Changing a nanobody against a Sphingomonas protein

The target is a polyhydroxyalkanoic acid system family protein from an unclassified Sphingomonas: MTEPIRIDLPHQLGTAGARARVDGAMADIERRLPAAKLADRRWAGDTLFVTVEMMGQKLATRADIHDSRVHLEIELPAILALFASRIREKIAKEGPKLLA

The starting binder is a 125-residue nanobody: EVQLVESGGGLVQPGGSLRLSCAASGFTVIDYPIAWFRQAPGKEREGVSGINARNGAIYYADSVKGRFTISSDNAKNTVYLQMNSLRPEDTAVYYCARLELELGIFSFTLRATYWGKGTLVTVSS

Modelled complex:
């Protein structure tokens, strides 16, 4: 069992705006990655839970929406955990662009 | 030139042990994850274990957990696979490989871009 990736993505959208952007991003993923499946997608308050299934791998994801940040937790399959630093860096680079 | 050289294979009885070595040259094992794969006759190559020597992250396939231990000696630029409690189903050619993760905008691809030539492990009475 590996520790999940935890990262905070800053934004200036407010909670409602960030929630809308995150919902839009989920729709973009499904449209642009037809081999990907978003399973167990649900909101609980301002927290989104979703499992991304792709190429036999499952990435359980949690996004906590706050007024000025989104807190992400991503559970990586064990083999992908070998690359956790690279995945974290990619999310830190690309995630704020989604919330700008 | 990137090279990976496996050694340590051989014939062993069930319940026995072997230690495989993967000597790397042309790069340091700190900079890329190294993984062991195996391929039994008539089967697809499968992942066995992997290590990121920079941060100590380790992967084991469920079929080998508790029996196999992966480690690195960064000064020797070498990754080891200690195989204990060997079973006939562990019989395979074992390969070490350098792993890379290709990240796209909406994709990621795990690749093993450099392979050793393999070392044969046979477990039989």
């Amino acid at each position: 069992m590996t520790e999940p990736i935890r990262i905070d993505l800053p934004h200036q959208l407010g909670t409602a705006g960030a929630r809308a952007r995150v919902d839009g991003a989920m729709a973009d993923i499904e449209r642009r990655l037809p081999a990907a499946k978003l399973a167990d997608r649900r909101w609980a308050g301002d927290t989104l839970f979703v499992t991304v299934e792709m190429m036999g791998q499952k990435l359980a994801t949690r996004a906590d929406i706050h007024d000025s940040r989104v807190h992400l937790e991503i559970e990586l399959p064990a083999i992908l955990a070998l690359f956790a630093s690279r995945i974290r860096e990619k999310i830190a680079k690309e995630g704020p662009k989604l919330l700008a | 030139e990137v090279q990976l050289v496996e050694s340590g294979g051989g014939l062993v009885q069930p319940g026995g042990s072997l230690r495989l070595s993967c000597a790397a040259s042309g790069f340091t094992v700190i900079d890329y994850p190294i993984a062991w794969f195996r391929q039994a006759p008539g089967k697809e190559r499968e992942g066995v274990s992997g290590i990121n020597a920079r941060n100590g992250a380790i992967y084991y396939a469920d079929s080998v957990k508790g029996r196999f231990t992966i480690s690195s000696d960064n000064a020797k630029n070498t990754v080891y696979l200690q195989m204990n409690s060997l079973r006939p189903e562990d019989t395979a050619v074992y390969y070490c490989a350098r792993l890379e993760l290709e990240l796209g905008i909406f994709s990621f691809t795990l690749r093993a871009t450099y392979w050793g030539k393999g070392t044969l492990v046979t477990v039989s009475s």

The site comprises the target's helical stretch from A78 to K90 and neighboring surfaces around R32 and M54. The binder's CDR1 and CDR2 loops sit around target L82, while CDR3 covers target F83 and reaches toward R32. Numbering runs sequentially along each chain, without an antibody scheme.

All structures and binding effects here are computed, and none has been tested experimentally. Each trial changes the parent sequence, meaning the best binder so far.

1. Binder P33 rests against target L82 and F83, and binder I51 grazes L82. If P33K/I51W were built, would it beat the parent sequence? Probably not; it is predicted to fall short. No reliable binding pose emerges, perhaps because the larger side chains crowd L82.

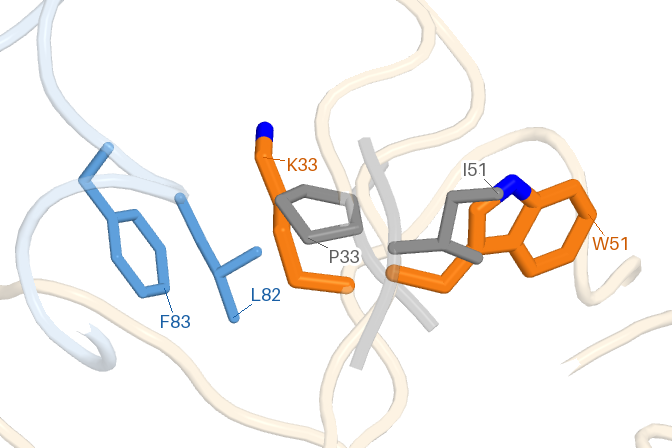
P33K/I51W beside target L82 and F83, with old side chains gray, new ones orange and target residues blue. These views use one predicted model apiece and draw its polar contacts as dashes; some don't hold up in repeat predictions, and the text doesn't count them.

2. Binder I58 and S107 only brush target L82 and L33, respectively. True or false: I58T/S107R would favor binding? False; predicted binding is about the same, and the parent sequence stays. T58 still skims L82 and R107 skims target M54, contacts probably too marginal to matter here.

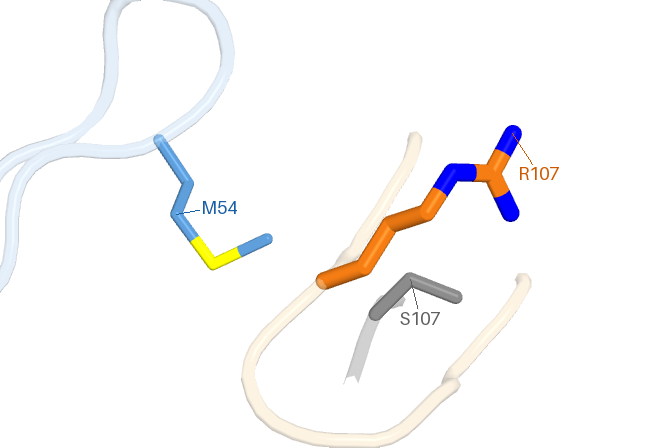
S107R beside target M54.

3. Binder N52 lies against target L82 and hydrogen-bonds to its backbone, while binder F106 meets target R32 and L33. Would N52Y/F106V compromise the binder's hold? Yes, that is the prediction. The pose becomes uncertain. Tyrosine may not reproduce asparagine's short-reach bond, and valine offers less surface than phenylalanine.

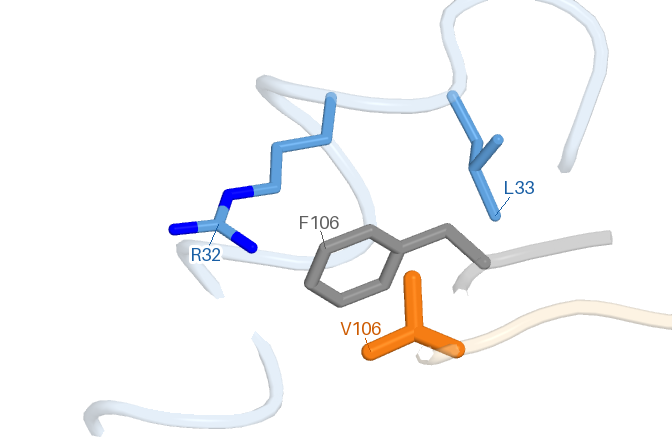
F106V beside target R32 and L33.

4. Binder L103 contacts target R86 and K90, and binder F108 contacts target M54 and L80. Would L103E/F108S be worth keeping? No, predicted binding declines. No dependable pose is found. Glutamate might suit the nearby positive charges, but both changes remove hydrophobic surface, which may matter more.

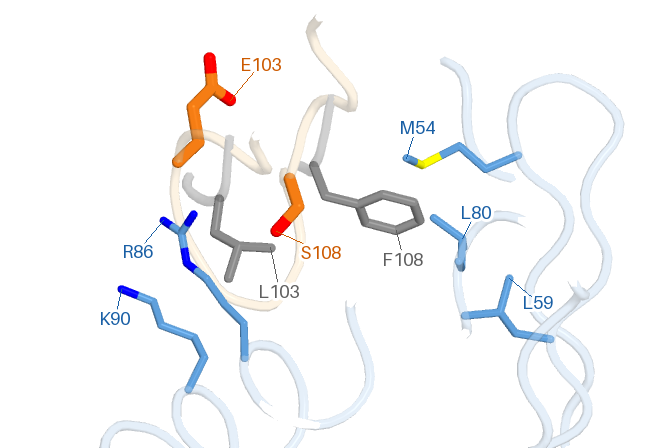
L103E/F108S with target M54, L80, R86 and K90.

5. Binder L103 lies along target R86 and K90, and binder F106 along target R32 and L33. Does L103W/F106W weaken or strengthen binding? Neither; modeled binding is steady, and the pair is not kept. W103 adds target I87 and W106 adds target I29 and L98, but binder L101 loses its backbone hydrogen bond to R86, possibly offsetting the extra packing.

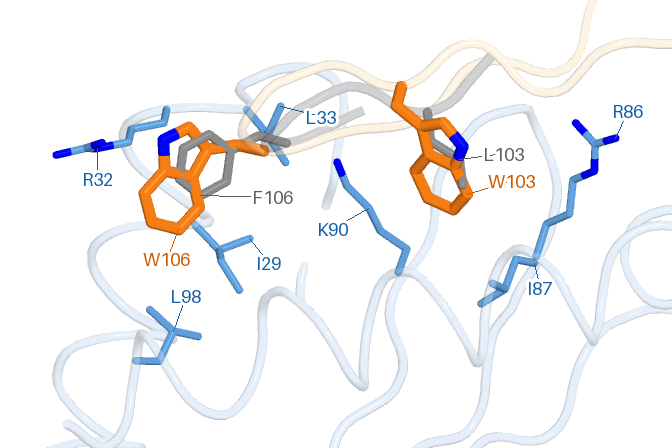
L103W/F106W with target I29, R32, L33, R86, I87, K90 and L98.

6. Binder N52 bonds to target L82, and binder Y59 covers target A78 and I79. Binder L99 and L101 share target F83, with L101 also engaging target R86 and I87. How would binding shift with N52V/Y59I/L99W/L101F? It is predicted to weaken greatly. The placement is unresolved; a lost polar side chain and crowding around F83 are plausible causes.

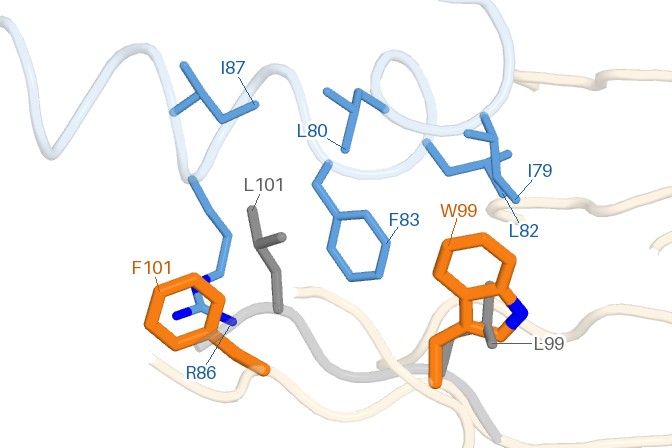
L99W/L101F laid onto the parent's pose near target F83, R86 and I87.

7. Binder Y59 rests on target A78 and I79, while binder E100 hardly reaches target F83. Would a Y59N/E100Q variant outdo the parent sequence? Probably not; weaker binding is expected. It has no clear pose, and asparagine may be too small and polar to replace the ring.

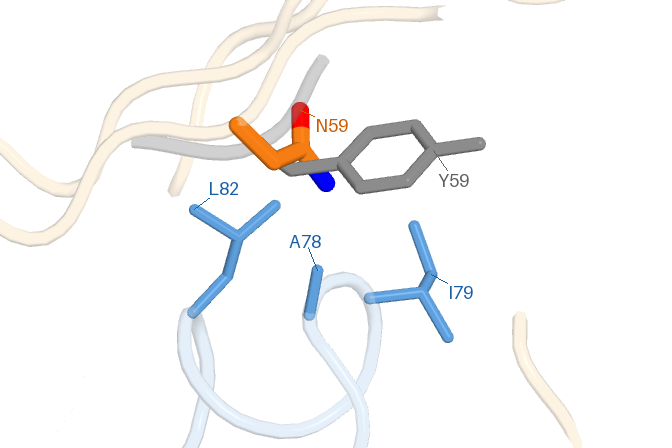
Y59N beside target A78, I79 and L82.

8. Binder A57 touches target L82, and binder F106 touches target R32 and L33. True or false: A57E/F106W would favor binding? False; computed binding hardly moves, so the parent sequence stands. E57 retains L82, and W106 extends to target D28 and I29. The contacts do not explain why broader packing brings no gain.

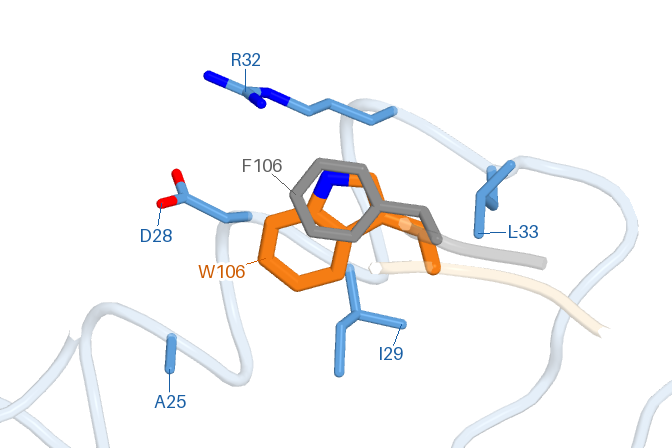
F106W with target D28, I29, R32 and L33.

9. Binder E100 and G104 make only glancing contact with target F83 and K90, respectively. Would E100P/G104Y compromise the hold? Yes, severely, according to the prediction. No convincing complex results. Adding proline and removing glycine both restrict the backbone, so CDR3 may lose its fitting shape.

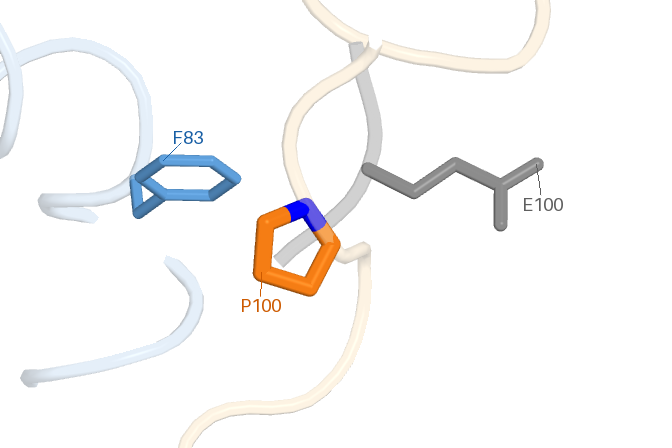
E100P beside target F83.

10. Binder P33 sits against target L82 and F83, and binder N52 bonds to the L82 backbone. Would P33M/N52Y be worth adopting? No, predicted binding drops sharply. As in the earlier trial containing N52Y, the pose is uncertain, suggesting limited room around L82, though neither change is isolated.

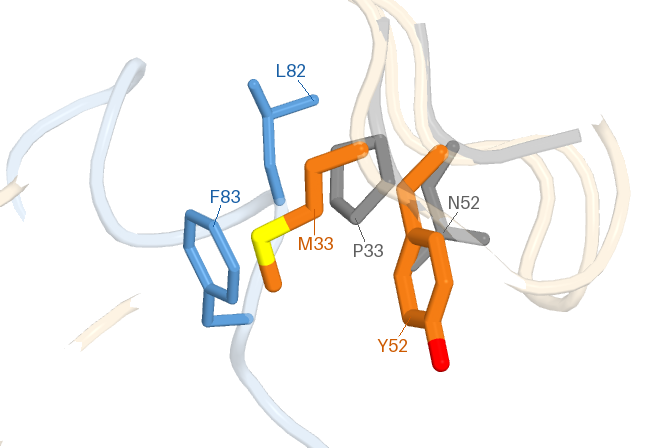
P33M/N52Y laid onto the parent's pose beside target L82 and F83.

11. Binder G50 grazes target L82 and binder A57 leans on it. Binder Y59 covers target A78 and I79, and binder F106 meets target R32 and L33. Does G50L/A57Y/Y59R/F106L weaken or strengthen binding? It weakens modeled binding. Without a trustworthy pose, crowding at L82 and the loss of rings at 59 and 106 remain possible explanations.

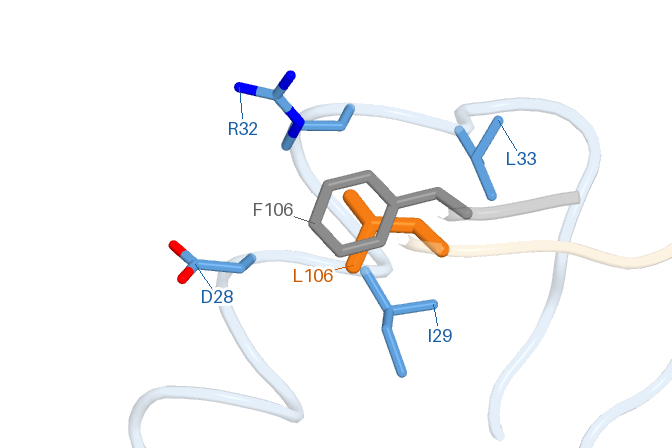
F106L with target D28, I29, R32 and L33.

12. Binder A57 contacts target L82, and binder L110 contacts target I79 and F83. Binder L103 meets target R86 and K90, and binder F106 meets target R32 and L33. How would binding shift with A57I/L103Y/F106Y/L110S? Little shift is predicted, and nothing is carried forward. I57 keeps L82, Y103 keeps K90, S110 keeps F83, and Y106 gains a hydrogen bond to R32. Binder F108 moves to target I87 and K90, and binder L101 loses its bond to R86. Gains and losses may cancel.

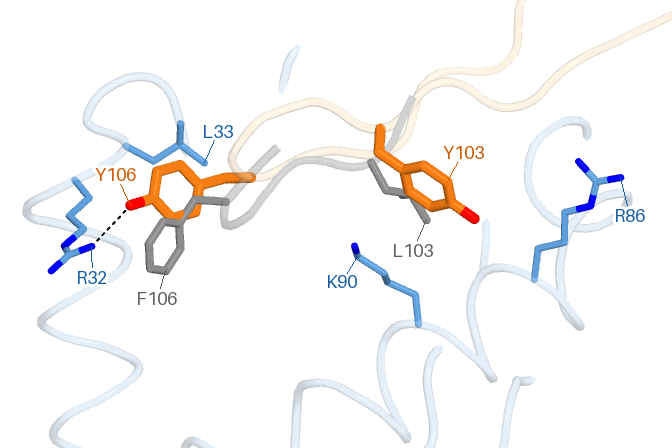
L103Y/F106Y with target R32, L33, R86 and K90.

13. Binder N52 bonds to target L82, while binder L101, F106 and F108 cover patches around target F83, L33 and M54, respectively. If built, would N52I/L101F/F106K/F108R beat the parent sequence? Probably not; it is predicted to fall far short. Its position is unresolved. The new positive charges probably suit neither these hydrophobic patches nor nearby target R32, and isoleucine cannot make asparagine's bond.

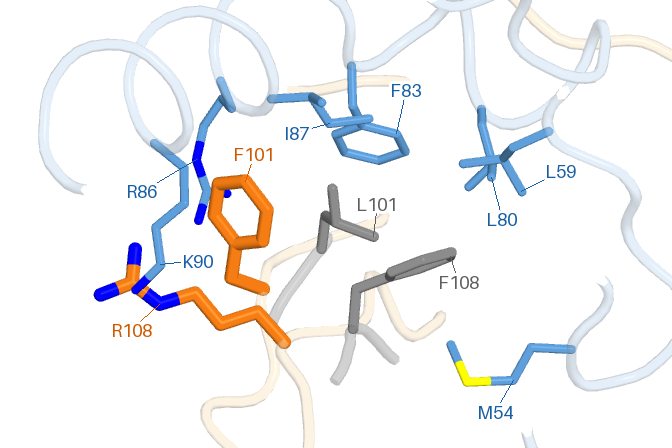
L101F/F108R laid onto the parent's pose near target M54, L80, F83 and R86.

14. Binder P33 meets target L82 and F83, binder F108 meets target M54 and L80, and binder N55 and I105 have no consistent target contact. True or false: P33T/N55E/I105E/F108Y would favor binding? True; predicted binding improves, and this becomes the parent sequence. T33 keeps proline's contacts and hydrogen-bonds to the L82 backbone. E55 lies against target A84 and S85, bonding to the serine's backbone and side chain. E105 forms a salt bridge with target R32, and Y108 contacts target M55, Q57 and L80. Polar bonds around a preserved hydrophobic center probably help, though no single change can be credited.

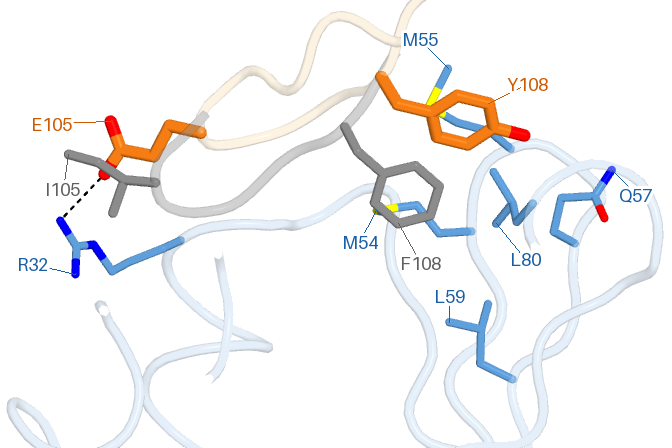
I105E/F108Y with target R32, M54, M55, Q57 and L80.

15. Binder T33 bonds to target L82, and binder G56 has no lasting contact. Binder L101 engages target F83, R86 and I87, and binder F106 meets target R32 and L33. Would T33A/G56L/L101A/F106Y compromise the hold? Yes, a large loss is predicted. No reliable pose remains. The alanines remove a bonding hydroxyl and central packing, and replacing glycine may strain CDR2.

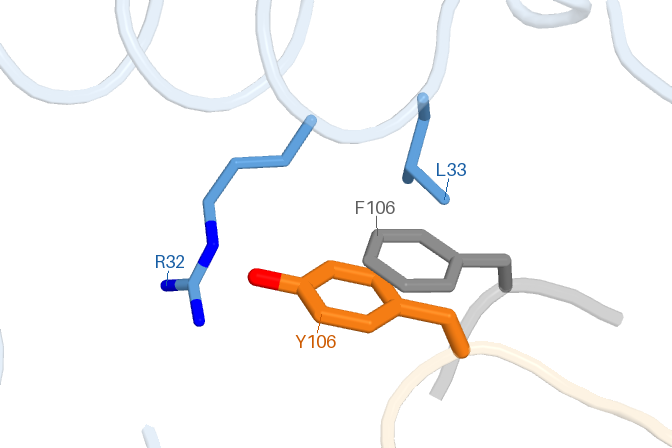
F106Y laid onto the parent's pose beside target R32 and L33.

16. Binder G50 just brushes target L82, and binder S107 now rests on target M55. Would G50A/S107R be worth keeping? Yes, predicted binding improves greatly, and both changes join the parent sequence. A50 presses against L82, while R107 only skims target M54 and M55. Binder E55 also gains L82, and binder F106 gains target I29 and A36. Alanine's methyl may fill a small gap. The earlier pair containing S107R makes little difference, but it has another parent, so the credit is uncertain.

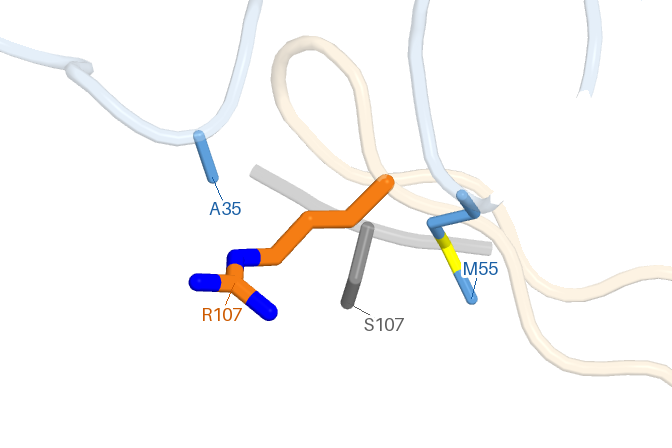
S107R beside target A35 and M55.

17. Binder Y59 now contacts target I79, while binder L101 touches target F83 and I87 and makes a backbone hydrogen bond to target R86. Does Y59W/L101I weaken or strengthen binding? It strengthens predicted binding, giving a new parent sequence. W59 spans target A78 and I79, and I101 fits against F83 and R86 with the bond intact. A broader ring and a differently branched side chain may follow the helical surface more closely.

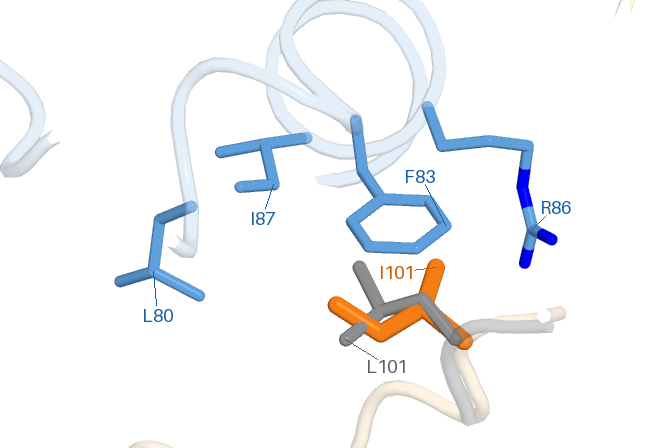
L101I with target L80, F83, R86 and I87.

18. Binder E55 touches target L82 and A84 and bonds to target S85, while binder I101 engages target F83 and R86. How would binding shift with E55T/I101Y? It is expected to weaken sharply. The pose is unclear. Threonine may be too short to reach S85, and tyrosine too bulky beside F83.

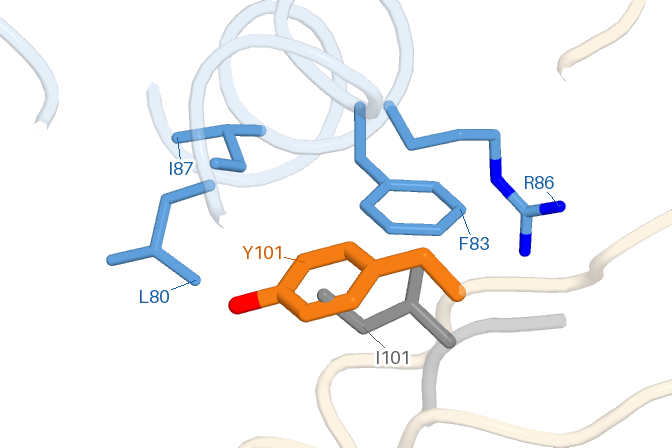
I101Y with target L80, F83, R86 and I87.

19. Binder T33 contacts target L82 and F83 and bonds to the L82 backbone, while binder I51 grazes L82. Would T33L/I51W beat the parent sequence? Probably not; predicted binding falls far short. Binder L33 retains only the L82 packing, and binder L103 loses target I87 and K90. The missing hydrogen bond and added bulk may unsettle the wider interface.

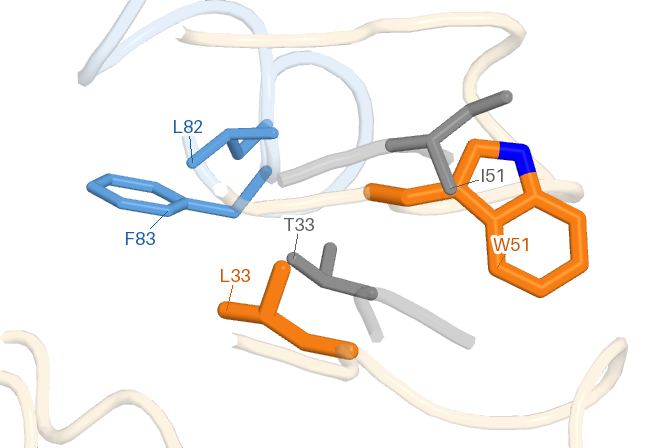
T33L/I51W beside target L82 and F83.

The best design comes from trial 17. It carries P33T/G50A/N55E/Y59W/L101I/I105E/S107R/F108Y and is predicted to bind far better than the start, with a confidently modeled interface: EVQLVESGGGLVQPGGSLRLSCAASGFTVIDYTIAWFRQAPGKEREGVSAINAREGAIWYADSVKGRFTISSDNAKNTVYLQMNSLRPEDTAVYYCARLEIELGEFRYTLRATYWGKGTLVTVSS

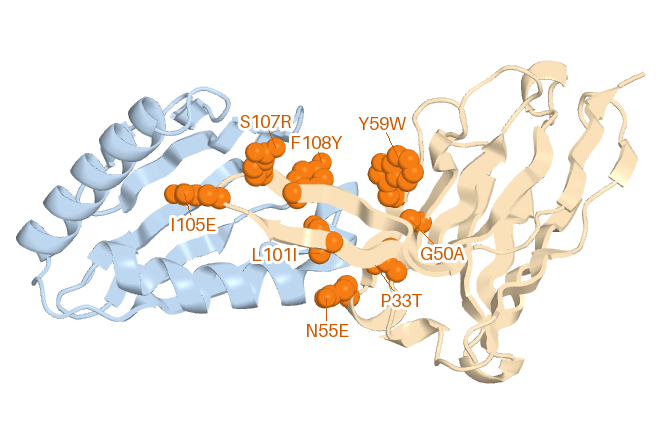
The final complex, with the target pale blue, the binder pale orange and side chains that differ from the start as orange spheres.

The predictions favor a close fit around target L82 and F83. Compact binder residues surround L82: T33 and N52 hydrogen-bond to its backbone, while A50 and A57 supply small nonpolar surfaces. Aliphatic I101 and L110 on the binder cover F83, and binder L103 continues along target R86, I87 and K90.

Farther out, the models favor rings, with binder W59 on target A78 and I79, binder F106 near target I29 and L33, and binder Y108 near target M54 and L80. Glutamates at binder positions 55 and 105 supply polar partners for target S85 and R32.

The predictions disfavor combinations that put bulky residues at binder positions 33 or 50 to 52, aromatics at 101, or non-aromatics at 59, 106 or 108, as well as those that restrict the CDR3 backbone. Because every trial combines changes, these preferences for individual positions remain inferences.